The target is the YjbR protein from Actinomycetes.

Target sequence: MATSAHVRTIALGLPETEERTTWNQPTFRVQGKIFCWLTEDGAAAGVKVNKAERTELIAADPEKFFHTEHDTRYNVVQIRLDRIDQDELAELVRDAWQATAPARLRSSLEQ

Starting antibody Fv, numbered sequentially along its heavy chain (HC) and light chain (LC): VH: EVQLLESGGGLVQPGGSLRLSCAASGLTLSSSPMTWVRQAPGKGLEWVSGISVSGGNTYYADSVKGRFTISRDNSKNTLYLQMNSLRAEDTAVYYCAKLGFLDFAAIYWGQGTLVTVSS VL: DIQMTQSPSSLSASVGDRVTITCRSSQGIYDYLAWYQQKPEKAPQSLIYAADKLNSGVPSRFSGSGSGTDFTLTISNLQPEDFATYYCQQLADTPGTFGGGTKVEIK

Structure prediction before any mutation:
Amino acid sequence: MATSAHVRTIALGLPETEERTTWNQPTFRVQGKIFCWLTEDGAAAGVKVNKAERTELIAADPEKFFHTEHDTRYNVVQIRLDRIDQDELAELVRDAWQATAPARLRSSLEQ
Amino acid sequence: EVQLLESGGGLVQPGGSLRLSCAASGLTLSSSPMTWVRQAPGKGLEWVSGISVSGGNTYYADSVKGRFTISRDNSKNTLYLQMNSLRAEDTAVYYCAKLGFLDFAAIYWGQGTLVTVSS
Amino acid sequence: DIQMTQSPSSLSASVGDRVTITCRSSQGIYDYLAWYQQKPEKAPQSLIYAADKLNSGVPSRFSGSGSGTDFTLTISNLQPEDFATYYCQQLADTPGTFGGGTKVEIK
């Protein structure tokens, strides 16, 4: 299944993406905006998703996807990394980047 | 409803110790970083200490490092601040706060507990 | 440590006024900036997180803006309950440094 190292490889492979650790929590940012992060223990990652998609993901697979009560002010879902394969993880991380990146960067990725 | 309640403040002599507690009701602390912030009489807010979600990482202002210890017991839904070698300049109202998971800004504040360090 | 320079330290205003409070950080902090309101003898209350996002229940006359090093809290149509002290705080790094505060007083 996936690991925190896979998250790093996927995220940092995206255009103009940097890792910045804040309060010992690794975050991945495009133009300073967070789209992905790792939990401190590396067992989970979070990604930006809209709230409707979050609901669908959790309903489809609650052993893989979850959110906490404190995530309610964020458009995010958390992923248990030992329950997801690398291809699905990559798709979610890339989608989060696309939802966050400015239009000019999204165009360059398509090319 | 939702409440953070600090306790354990009081009058103590220089060199003494106190242990502050911050108990939560109506909300769960185990998914959030937490902080202690203090305010000396007539002064502004001063960051004191922070603790990660798991409790595995702790952070301190230089003015308290080595003397104060932040900890959490997630099974009791409680945050602690052990204060040793207290000094007159530690006199303040101490607030606990529950932080946002990604922005680390305080969402909920406690009501504060007064610590007075005086001969 | 990241220094936060908050200005002005105090201001006088009338109900209905627009007031502006600024914070400047000594280094880039992205959008890791919060604003709090504190009334005398009360705990602080959270207004703005992530530089420009309103906490739940905060009136829309409050707004935040800025990124990087320069940040602004604006109160449009000032109300009697808005006379208080306001603090910014950076959350990009520890210690999570506060500005010196801005006391908003009735003119």

All structures and effects described here were computed, and none was measured in an experiment.

The short version for the first step, valine in place of LC Thr94: likely no change in binding. This CDR-L3 threonine rested against the target's Trp23, and the similarly shaped valine did the same. Elsewhere, HC Asn57 lost its hydrogen bond to the target's Asn24. The starting design remained the running best.

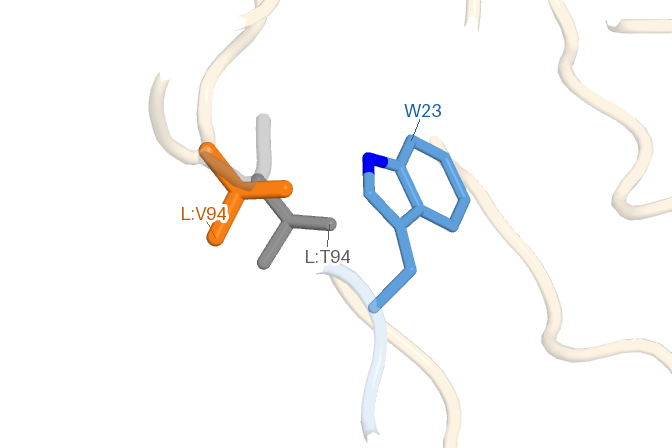
Valine in place of LC Thr94 beside Trp23, with the old side chain gray, the new one orange and target residues blue. Each close-up shows one of several predicted models, with close polar atoms joined by dashes; the text follows the consensus of the predictions, so the two can differ.

The next step put lysine in place of HC Ser32 and phenylalanine in place of HC Leu99, and the predicted call was much worse. The CDR-H1 serine had hydrogen-bonded to the target's His70, while the CDR-H3 leucine lay against Trp23. Afterwards the binder could not be placed reliably on the target. Both replacements were bulkier, so crowding was plausible, but neither could be blamed individually.

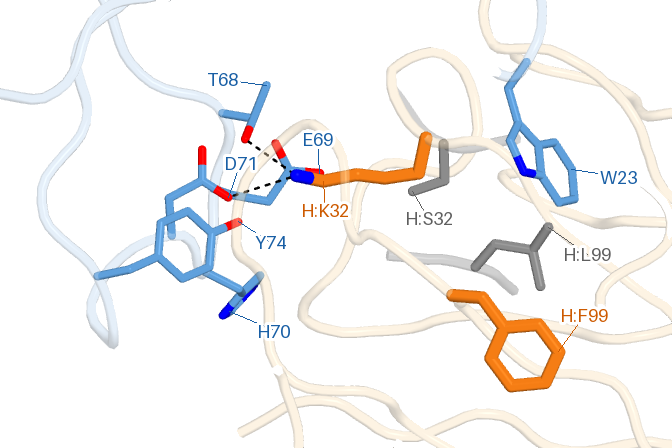
Lysine in place of HC Ser32 and phenylalanine in place of HC Leu99, with target residues including Trp23, His70 and Asp71.

With glutamine in place of HC Ser31, the predicted outcome for engagement of the target was essentially no change. This CDR-H1 serine only grazed the target's His70. The longer glutamine reached Thr68, but that contact apparently added little, and the change was dropped.

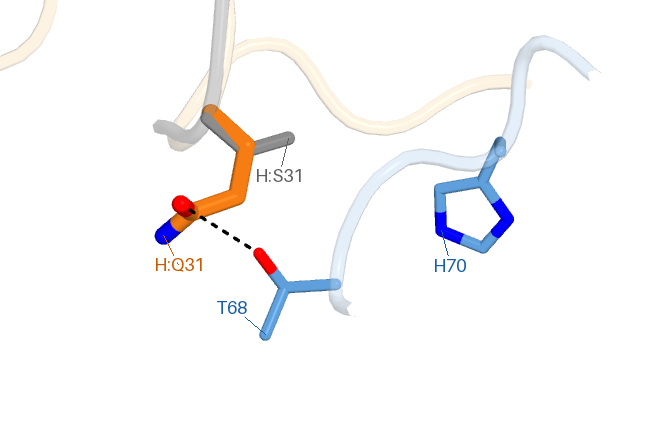
Glutamine in place of HC Ser31, with the target's Thr68 and His70.

The computed verdict on lysine in place of LC Leu91 was roughly unchanged binding. Both side chains at this CDR-L3 position made only glancing contact with the target's Thr22 and Trp23, which may explain why adding a charge mattered so little. The leucine stayed.

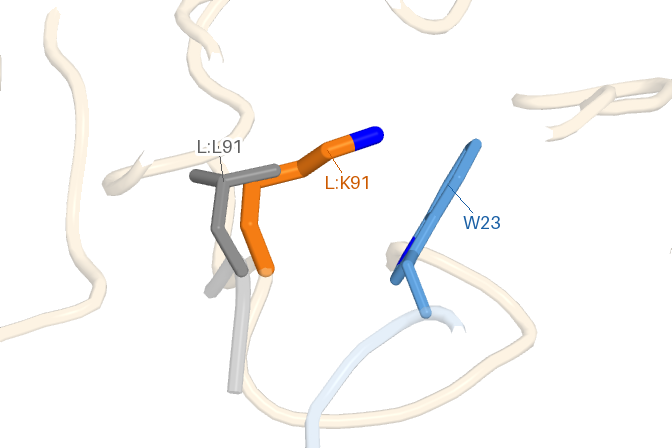
Lysine in place of LC Leu91, near the target's Trp23.

Tyrosine in place of LC Gly28 left the binder's predicted hold on the target tighter than that of the running best. Neither residue at this CDR-L1 position touched the target consistently, so direct contacts did not explain the gain. Elsewhere, HC Thr35 settled against the target's Trp23, and HC Phe101 gained contact with Glu69 and a backbone hydrogen bond to Asp71. Meanwhile HC Ser52 lost its bond to Glu40, and LC Tyr30 and LC Tyr32 lost some packing. Replacing a flexible glycine may have altered how the loop sat. This design became the running best.

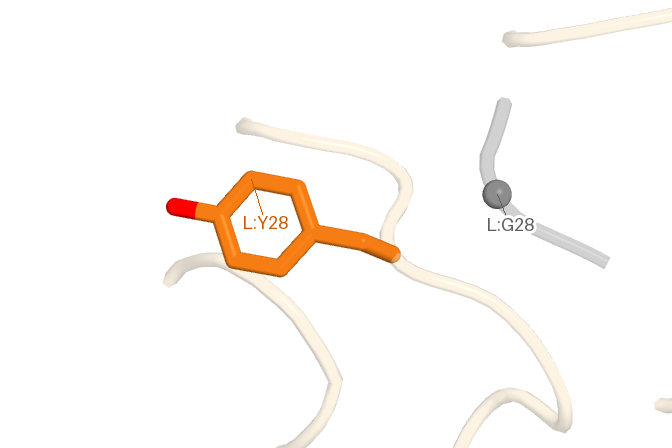
Tyrosine in place of LC Gly28, with no target residue near enough to be drawn.

The short version for asparagine in place of HC Ser54 together with leucine in place of HC Phe104: likely worse binding. In CDR-H2, the serine's hydrogen bond to the target's Glu40 gave way to simple packing. In CDR-H3, the phenylalanine had covered the target's Thr22, Trp23 and Ile34, but the smaller leucine no longer reached Ile34. Either loss could have mattered, and both changes were discarded.

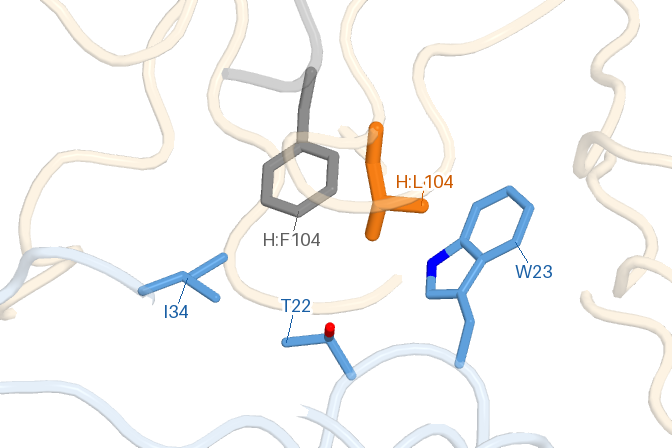
Leucine in place of HC Phe104, with the target's Thr22, Trp23 and Ile34.

For aspartate in place of HC Gly100 plus tryptophan in place of LC Tyr49, the predicted call was better. The CDR-H3 glycine had hardly met the target's Asp71 and Arg73. The aspartate hydrogen-bonded to Thr72 and the backbone of Arg73, and lay against Thr72 and Tyr74. A carboxylate is well suited to such hydrogen-bond donors beside a positive arginine.

At the LC framework position, the tyrosine had leaned on the target's Arg73, and the broader tryptophan covered Tyr74 as well. HC Lys98 also gained a salt bridge to Asp71. The credit could not be divided, and both changes entered the running best.

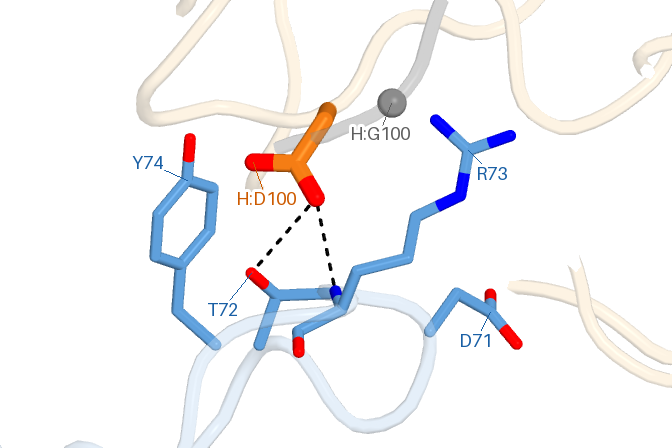
Aspartate in place of HC Gly100, with the target's Asp71, Thr72, Arg73 and Tyr74.

With tyrosine in place of HC Phe101 and tyrosine in place of LC Ala92, the predicted outcome for engagement was an improvement. The CDR-H3 ring kept its packing on the target's Trp37 and Thr72 and its backbone bond to Gln25. It traded contact with Glu69 for Asp71, where the two backbones now hydrogen-bonded, and its new hydroxyl allowed a bond to Gln78.

In CDR-L3, the alanine had bonded to the target's Arg20 only through its backbone. The tyrosine kept that bond while adding packing and a side-chain hydrogen bond. Both sites seemed to suit a ring with a polar tip, although neither change was tested alone. The pair was carried into the running best.

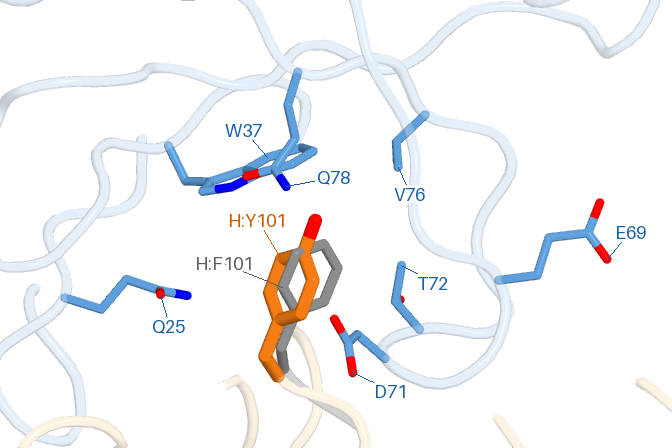
Tyrosine in place of HC Phe101, with target residues including Gln25, Trp37, Asp71, Thr72 and Gln78.

The computed verdict on asparagine in place of HC Ser31 with tyrosine in place of LC Trp49 was about the same binding. The serine by now hydrogen-bonded to the target's Asp71, and asparagine preserved that bond. The restored tyrosine covered Arg73 and Tyr74 as tryptophan had, and also bonded to the Arg73 backbone, while LC Tyr92 lost its side-chain bond to Arg20. Either aromatic residue therefore seemed workable at LC position 49. The running best stood.

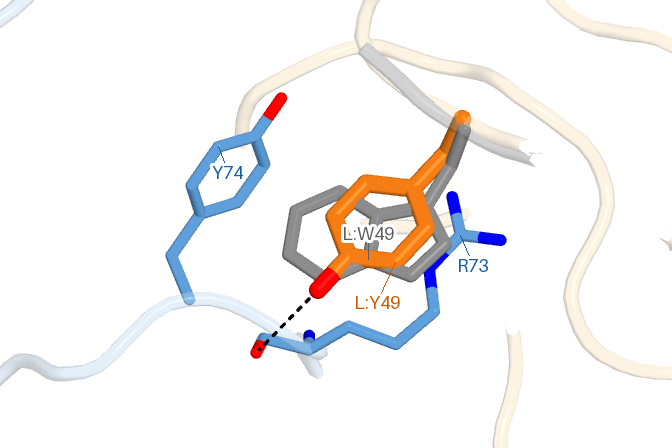
Tyrosine in place of LC Trp49, with the target's Arg73 and Tyr74.

Valine in place of LC Thr94, now tried on the updated design, left the predicted hold much as it was in the running best. Here the threonine hydrogen-bonded to the target's Trp23, whereas valine could only pack against it. That bond appeared dispensable on its own, but valine offered no gain and was not kept.

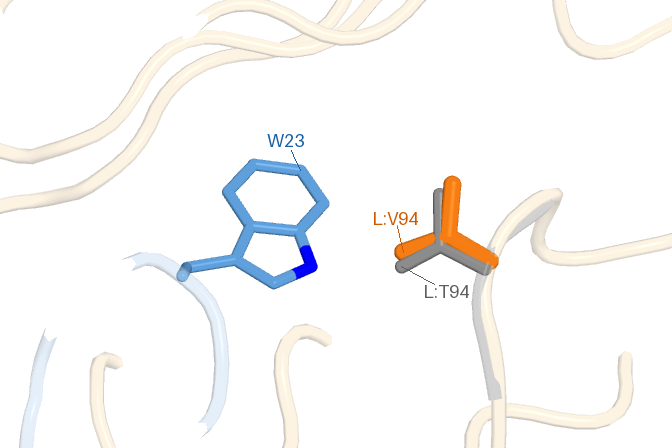
Valine in place of LC Thr94, next to the target's Trp23.

The short version for asparagine in place of HC Ser54, this time alone: likely worse binding. Like serine, asparagine hydrogen-bonded to the target's Glu40, although HC Tyr108 lost its bond to His70 elsewhere. The local contacts did not account for the drop. Perhaps the compact serine reached Glu40 with less disturbance to the binder's fit. It was retained.

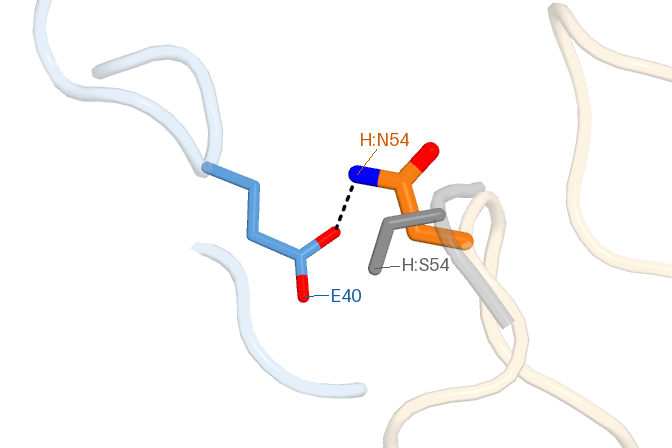
Asparagine in place of HC Ser54, with the target's Glu40.

For asparagine in place of HC Ser31 combined with valine in place of LC Thr94, the predicted call was worse. This time the asparagine left the target's Asp71, bonding to the Glu69 backbone and resting on Glu69 and His70. HC Ser32 also let go of Asp71, and valine again replaced the hydrogen bond to Trp23 with packing. Each change had appeared in an earlier neutral step, so their effects seemed to depend on context, possibly on whether CDR-H1 stayed on Asp71. Neither was kept.

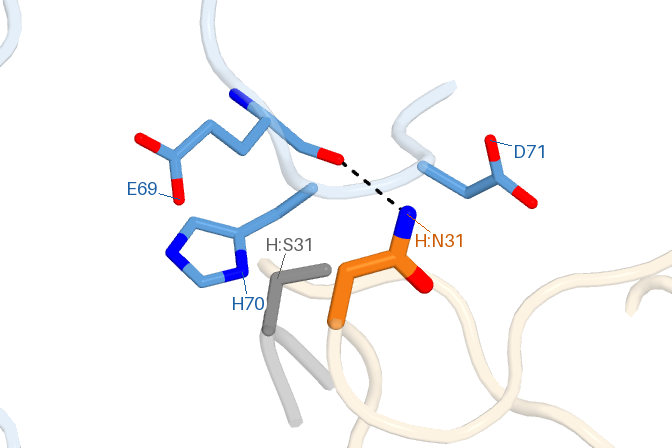
Asparagine in place of HC Ser31, with the target's Glu69, His70 and Asp71.

With tyrosine in place of HC Ser54 and tryptophan in place of LC Asp31, the predicted outcome for engagement was a large loss. The tyrosine lay against the target's Glu40 and Asp41, but bonded to Glu40 only through its backbone. In CDR-L1, the aspartate's salt bridge to Lys33 was replaced by packing on Gly32 and Lys33. HC Ser31 and HC Ser32 also lost Asp71. Added bulk apparently could not make up for the polar pairings, and the running best was kept.

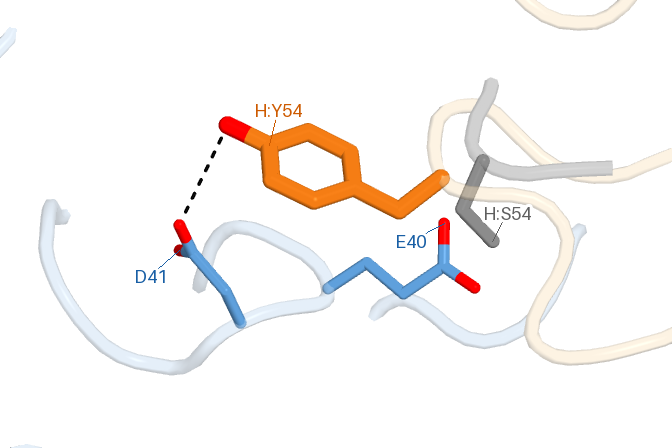
Tyrosine in place of HC Ser54, with the target's Glu40 and Asp41.

The computed verdict on histidine in place of HC Ser54 with leucine in place of LC Trp49 was greatly reduced binding. Histidine packed against the target's Glu40, again with only a backbone hydrogen bond. Leucine scarcely reached Arg73 and lost Tyr74, suggesting that this patch favored a flat aromatic face. The CDR-H1 bonds to Asp71 disappeared too. The two changes could not be judged separately, and both were dropped.

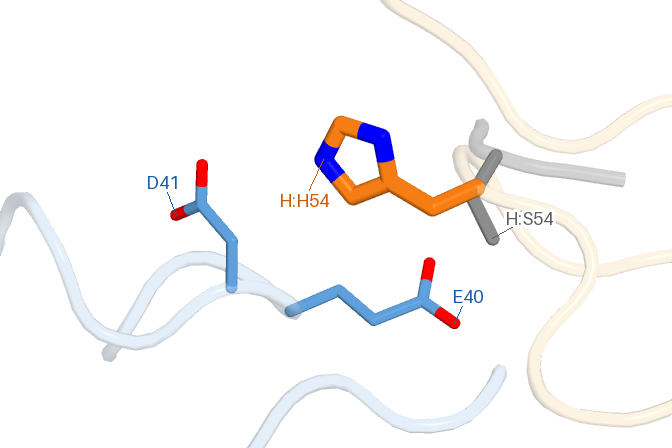
Histidine in place of HC Ser54, with the target's Glu40 and Asp41.

Glycine in place of HC Ser54 and isoleucine in place of HC Phe104 left the predicted hold far looser than that of the running best. Glycine had only its backbone to offer the target's Glu40, and isoleucine made no lasting contact where phenylalanine had covered Thr22 and Trp23. The binder shifted on the target, and HC Ser31, HC Ser32 and HC Lys98 all lost Asp71. Either change could have contributed, and neither was kept.

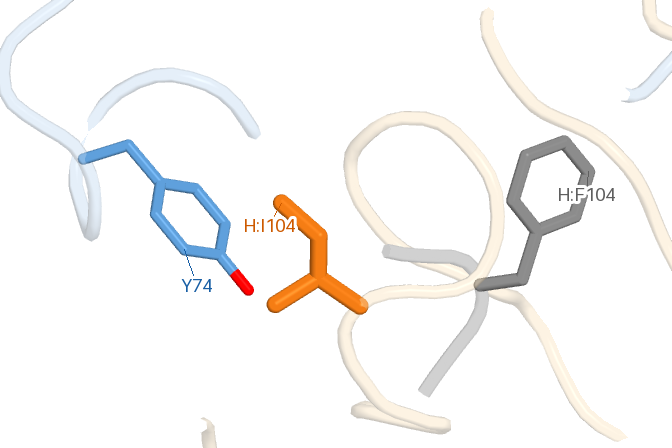
Isoleucine in place of HC Phe104, with the old binder overlaid on the new pose and the target's Tyr74 drawn.

The best design overall came from the eighth step and carried HC Asp100, HC Tyr101, LC Tyr28, LC Trp49 and LC Tyr92. It was predicted to bind far better than the start, with a confidently modelled interface.

Final sequence: VH: EVQLLESGGGLVQPGGSLRLSCAASGLTLSSSPMTWVRQAPGKGLEWVSGISVSGGNTYYADSVKGRFTISRDNSKNTLYLQMNSLRAEDTAVYYCAKLDYLDFAAIYWGQGTLVTVSS VL: DIQMTQSPSSLSASVGDRVTITCRSSQYIYDYLAWYQQKPEKAPQSLIWAADKLNSGVPSRFSGSGSGTDFTLTISNLQPEDFATYYCQQLYDTPGTFGGGTKVEIK

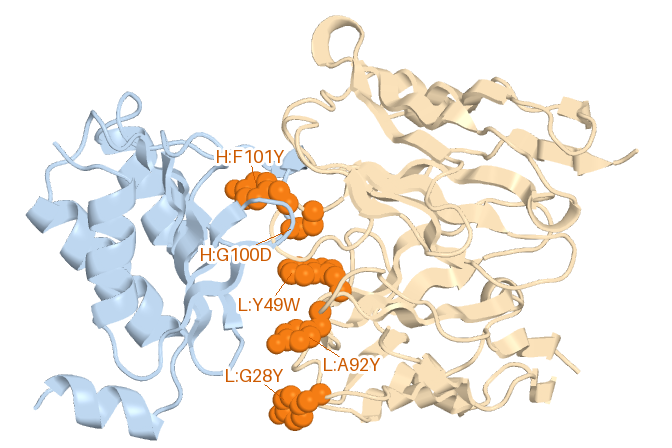
The final complex, with the target pale blue, the binder pale orange and the side chains that differ from the start as orange spheres.

For this target, the predictions favored nonpolar and aromatic cover around Trp23 and Trp37, supplied chiefly by HC Leu99, HC Tyr101, HC Leu102 and HC Phe104. The target's stretch from His70 to Tyr74 suited a more mixed set: HC Ser31, HC Ser32 and HC Lys98 at Asp71, HC Asp100 at Thr72 and Arg73, and an aromatic ring at LC position 49 over Arg73 and Tyr74. Around these, the favored design paired HC Ser54 with Glu40, LC Asp31 with Lys33, and LC Tyr92 and LC Asp93 with Arg20. It also kept LC Tyr28, whose benefit seemed indirect.

The clearest thing to avoid was replacing HC Ser54, since every design that did so had worse predicted binding, although only asparagine was tested alone. With less certainty, because the changes came in pairs, the predictions also disfavored aliphatic residues at HC position 104 or LC position 49, more bulk at HC positions 32 and 99, and giving up the charge on LC Asp31.